Interviewer: The target is a RelE domain protein, the toxin component of a Leptotrichia toxin-antitoxin system.

Target sequence: MKTSYRVTYTTDVQKFIKKNKDIGLKFFKAFTELAENSNLRASTFDIVAMQGYRNVYRLRIGQYRAIFSVEKEIKVLKVMKIDSRGDVYKK

Starting nanobody, numbered sequentially: QVQLVESGGGLVQAGGSLRLSCAASGFTVSTSNVAWYRQAPGKQRELVAAIFESGRKRYADFVKGRFTISRGNAKNTVYLQMNSLSVEDTAVYYCATHLYSPSVDFRLYWGQGTQVTVSS

Co-folded model of the target and the binder:
Amino acid sequence: MKTSYRVTYTTDVQKFIKKNKDIGLKFFKAFTELAENSNLRASTFDIVAMQGYRNVYRLRIGQYRAIFSVEKEIKVLKVMKIDSRGDVYKK
Amino acid sequence: QVQLVESGGGLVQAGGSLRLSCAASGFTVSTSNVAWYRQAPGKQRELVAAIFESGRKRYADFVKGRFTISRGNAKNTVYLQMNSLSVEDTAVYYCATHLYSPSVDFRLYWGQGTQVTVSS
């Protein structure tokens, strides 16, 4: 039996995806696939659990990281934030 | 022209060791996430180990320290060192990666698999 989740994106994440179409599409596709299979530890995606949280995770693609939660009771993956480690490189 | 080719499988007695290789062409393993999966007859395909572009590794719980994933960047190859093998490790082993094309489609690529058979 497959568990199927719905993906939601915060307003800030939606803006990020629209502004950054190449990496935004990669995150969109990754979360679409993750929603079909909630076994995060059995995927090729670089996901780690956030320390201090039971249901919050971080997905890395390239230089970007997305923070998301797994809301098991309502079967939702909520993508809360995407940013980069740009603080290492001065602009 | 993306290709993954597994090798190193074979017949081994319980307690023995094998080293699997996943030779990649058409992409660079050091900047990709590459994983090993396995599938025994009548079972679902399951993750064994992954190595991420950052160098971080993940192992399935059943590995219990017996296997080590690594990559040889000069040979563009990902390895799975398998020690202390038991009959339960008998399966076809596959390597896999996902690649994005500039045309935006997510694409998952698999090798053809290599058979590992552990005899008691």

All structures and binding outcomes here are computed predictions, not experimental measurements.

How does the nanobody fare with F52->R/R58->Q/Y59->D?

Designer: It is a far poorer predicted binder, with no reliable placement. In the starting CDR2, F52 rests against target F45 and D46, R58 hydrogen-bonds to the target backbone, and Y59 grazes target R41. Losing the ring or those bonds may be responsible. The start remains the incumbent.

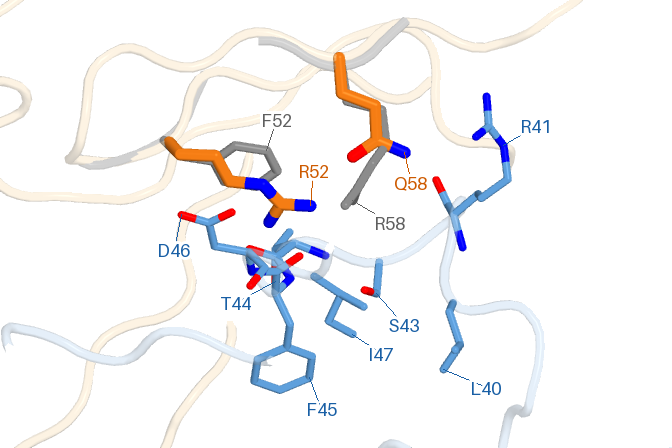
R58->Q and F52->R overlaid on the starting pose near target S43, F45 and D46, with old side chains gray, new ones orange and target residues blue. Dashes in these pictures mark polar contacts in a single prediction; some don't hold up in repeat predictions, and the text doesn't count them.

Interviewer: What about H98->I/Y100->W in CDR3?

Designer: This mutant is a better predicted binder and becomes the incumbent. I98 trades histidine's hydrogen bond to target T44 for packing, and still meets F45. W100 reaches target L25 and K29 as well as K26. Framework Y37 shifts its hydrogen bonding from target A42 to L40 and T44. Broader nonpolar contact probably helps, though neither mutation can be credited alone.

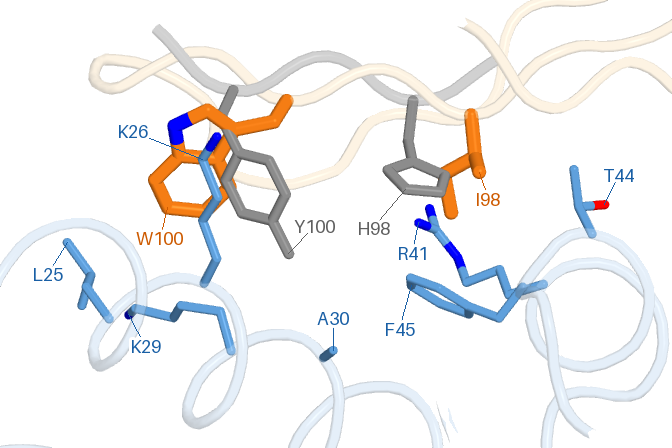
H98->I and Y100->W with target L25, K26, K29, T44 and F45.

Interviewer: And S54->G/D105->G/R107->S?

Designer: That gives a much poorer predicted binder, lacking a dependable pose. The mutations remove S54's side chain from beside target R60, D105's salt bridge to target K29, and R107's faint contact with target R41. The glycines may also loosen CDR2 and CDR3.

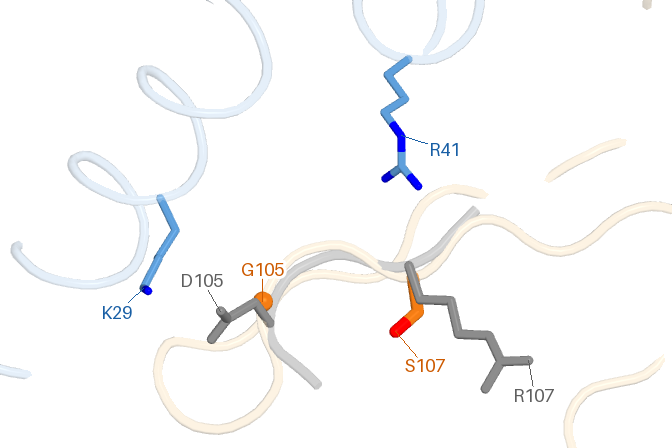
D105->G and R107->S overlaid on the incumbent's pose, with target K29 and R41.

Interviewer: What happens with E53->P/I98->H/W100->Y?

Designer: The result is a far poorer predicted binder whose position is uncertain. It undoes the CDR3 mutations that pack around target F45 and L25, leaving the starting sequence plus a proline. E53 only brushes target G62, so proline may do its harm by constraining the CDR2 backbone.

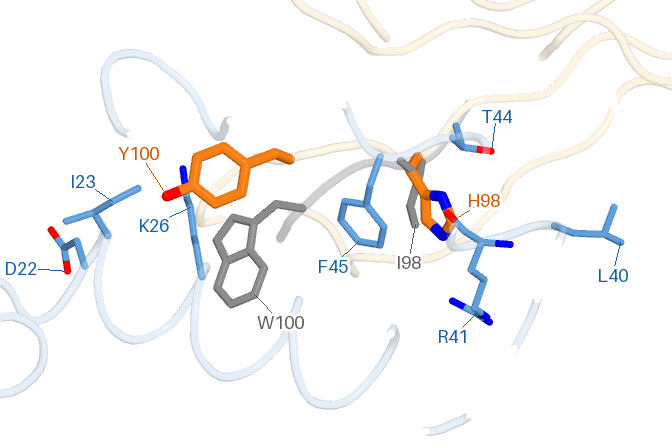
W100->Y and I98->H overlaid on the incumbent's pose, with target K26, T44 and F45.

Interviewer: How about F52->E/D105->K?

Designer: It is a much poorer predicted binder, without a trustworthy pose. Glutamate replaces a ring beside target D46, and lysine replaces the partner of target K29. Both could bring like charges together.

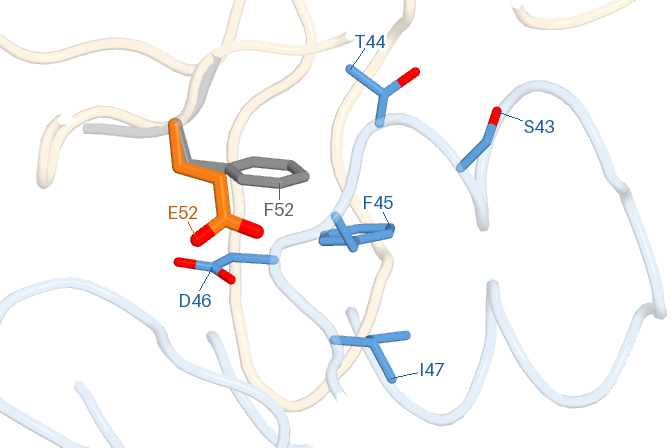
F52->E overlaid on the incumbent's pose, with target F45 and D46.

Interviewer: And F52->R/I98->Y?

Designer: Again a far poorer predicted binder, with no clear placement. Both original residues lie against target F45. Arginine might pair with target D46 but may replace the ring's packing badly, while tyrosine could crowd the space I98 occupies.

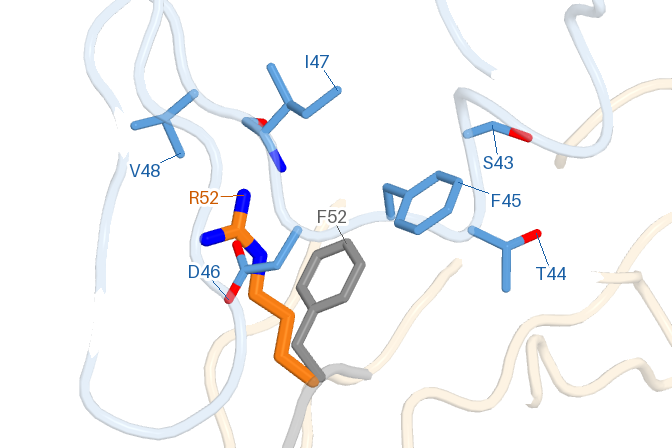
F52->R overlaid on the incumbent's pose, with target S43, F45 and D46.

Interviewer: What does F52->Y/F106->Y do?

Designer: It makes a better predicted binder, the new incumbent. Y52 stays against target F45 and D46 and adds a hydrogen bond to the S43 backbone. In CDR3, Y106 keeps target K26, K29, A30 and F45 and also reaches E33. Binder S54 gains a hydrogen bond to target D46. Adding hydroxyls while preserving the rings appears to extend the existing fit.

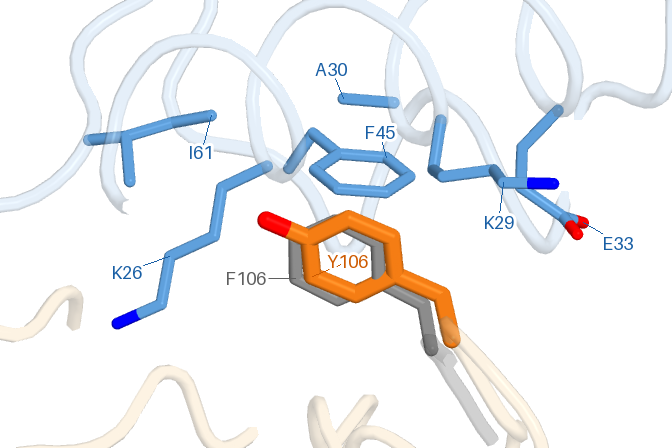
F106->Y with target K26, K29, A30, E33 and F45.

Interviewer: Where does E53->H/R58->H land?

Designer: It is a much poorer predicted binder and cannot be placed reliably. In the incumbent, these CDR2 residues only skim target G62 and S43 respectively, so the contacts do not explain the drop.

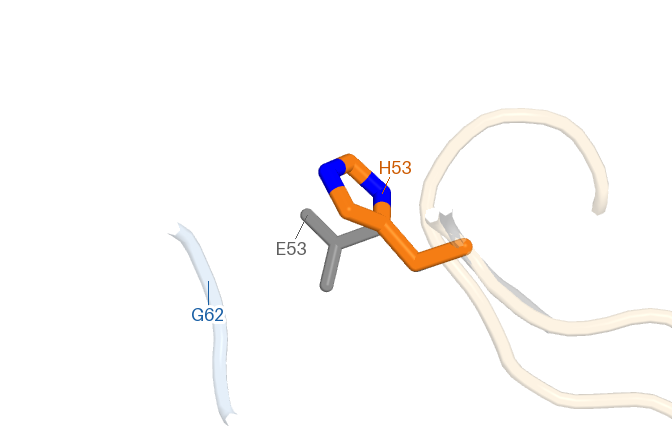
E53->H overlaid on the incumbent's pose, with target G62.

Interviewer: And S54->N/Y106->F?

Designer: This one is a far poorer predicted binder. N54 keeps the hydrogen bond to target D46 but loses serine's packing against R60, while F106 gives up target E33. Those are modest changes for such a large fall, and either mutation could contribute.

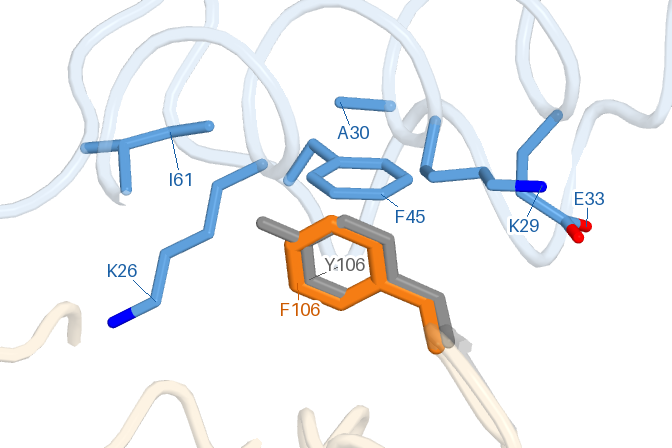
Y106->F with target K29, A30, E33 and F45.

Interviewer: What comes of Y52->F/W100->L?

Designer: A poorer predicted binder. F52 cannot hydrogen-bond to the target S43 backbone, and L100 retains target K29 but loses L25 and K26. Binder S54 also loses its bond to target D46. New contacts elsewhere, including binder V104 against target L25, apparently fail to compensate.

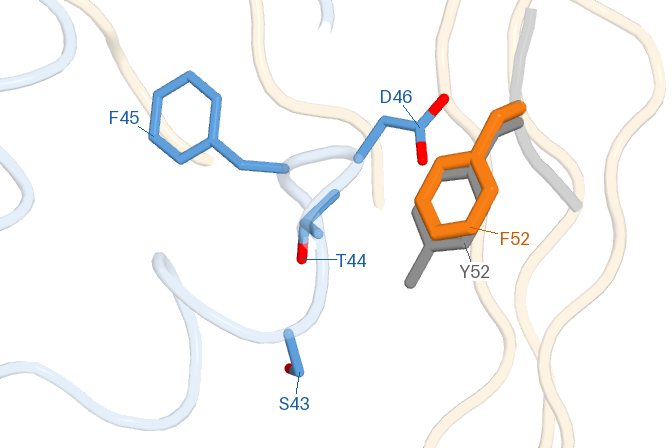
Y52->F with target S43, F45 and D46.

Interviewer: How does I98->L/W100->E compare?

Designer: It is a much poorer predicted binder. L98 still meets target T44 and F45. E100 forms salt bridges with target K26 and K29 but loses L25, and binder D105 loses its own bridge to K29. I infer that these lysines favor a ring along their nonpolar stems over an opposite charge, although leucine's different shape may matter too.

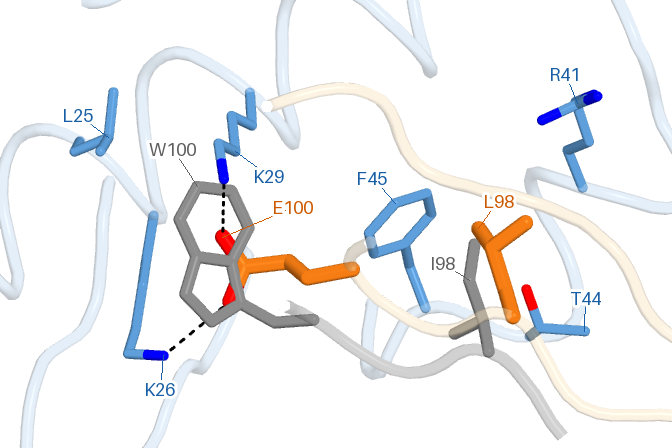
W100->E and I98->L with target L25, K26, K29, T44 and F45.

Interviewer: What about R56->M/L108->G?

Designer: That mutant is a far poorer predicted binder, with no settled pose. In CDR2, R56 forms a salt bridge with target D46, hydrogen-bonds to the I47 backbone and lies against V48. Methionine cannot supply those polar interactions. In CDR3, glycine removes L108's packing against target R41 and T44.

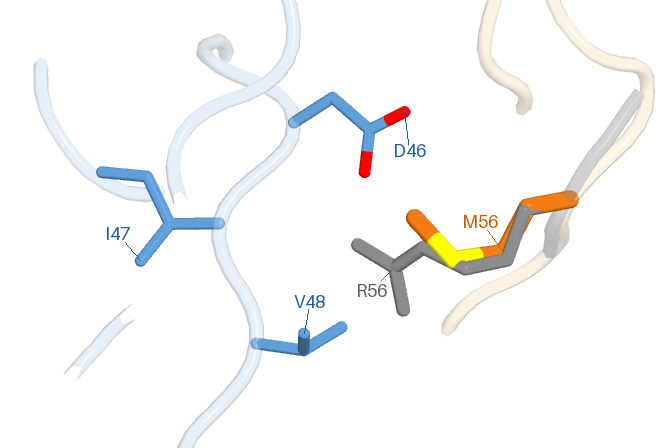
R56->M overlaid on the incumbent's pose, with target D46, I47 and V48.

Interviewer: And R56->W/Y106->V/L108->Y?

Designer: Also a far poorer predicted binder, its placement unreliable. Tryptophan lacks the charge that pairs with target D46, valine is probably too short to span target K26 and F45, and tyrosine adds bulk near target T44. Their effects cannot be separated.

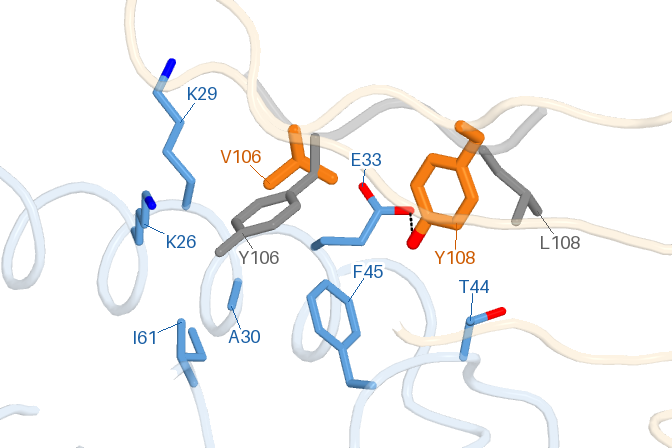
Y106->V and L108->Y with target K26, K29, T44 and F45.

Interviewer: What follows from Y52->M/R58->Y?

Designer: A much poorer predicted binder, without a convincing pose. Methionine has neither the ring that meets target F45 nor the hydroxyl for the S43 backbone. Binder R58 makes little contact, yet every mutant replacing it fares badly, so it may matter as well.

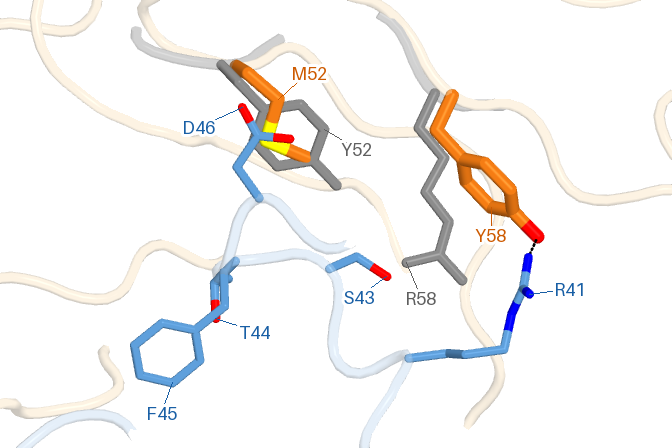
Y52->M and R58->Y with target R41, S43, F45 and D46.

Interviewer: How about W100->F/D105->G/Y106->F?

Designer: This is a better predicted binder and takes over as incumbent. F100 still covers target L25, K26 and K29. G105 gives up the salt bridge to target K29, F106 exchanges target E33 for I61, and binder N33 gains packing against target T44. Glycine may let CDR3 settle its smaller rings more snugly. D105->G and Y106->F each appear in much poorer mutants earlier, so their effects there may reflect the accompanying mutations.

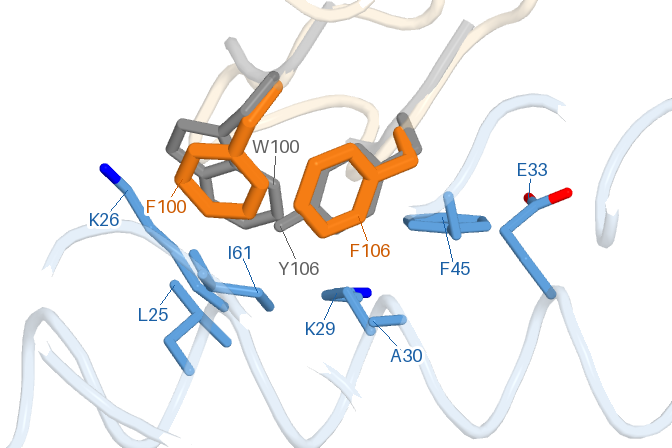
Y106->F and W100->F with target L25, K26, K29, F45 and I61.

Interviewer: And Y52->F/E53->S?

Designer: It is a far poorer predicted binder, with no dependable placement. F52 lacks the hydroxyl that bonds to the target S43 backbone, a plausible cost. E53 hardly reaches target G62, but all the mutants changing it fall sharply, so serine may share the blame.

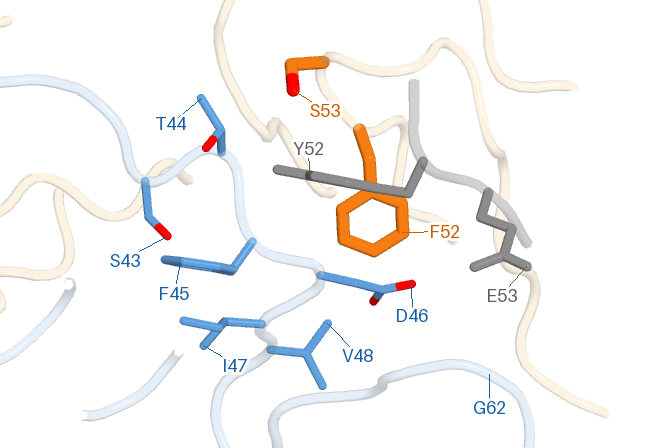
Y52->F and E53->S with target S43, F45, D46 and G62.

Interviewer: Which design stands best overall?

Designer: The incumbent carrying F52->Y/H98->I/Y100->F/D105->G, a far better predicted binder than the start, with a confidently modelled interface.

Its sequence: QVQLVESGGGLVQAGGSLRLSCAASGFTVSTSNVAWYRQAPGKQRELVAAIYESGRKRYADFVKGRFTISRGNAKNTVYLQMNSLSVEDTAVYYCATILFSPSVGFRLYWGQGTQVTVSS

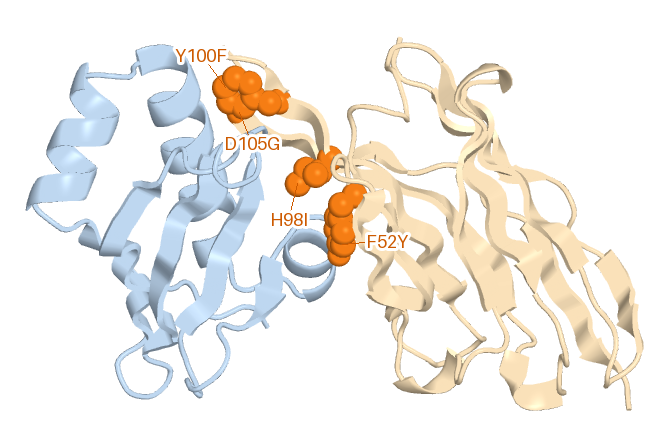
The whole final complex, with the target pale blue, the binder pale orange and side chains that differ from the start as orange spheres.

Interviewer: What does this target want from a binder?

Designer: The predictions favor nonpolar packing around target F45, supplied by binder Y52, I98 and F106. They also favor aromatic rings at binder positions 100 and 106, against the target helix bearing K26 and K29.

Polar contacts border that packing: binder Y52 bonds to the target S43 backbone, and binder R56 pairs with target D46. Binder N33, Y37 and L108 gather around target T44, while the small binder S54 sits against target R60. The salt bridge from binder position 105 is dispensable in the final loop.

The predictions discourage removing the binder's rings at 52, 100 or 106, even for a seemingly complementary charge, and replacing R56 or L108. Binder E53 and R58 also seem worth keeping despite their slight contacts. Because every mutant combines mutations, these preferences remain inferences.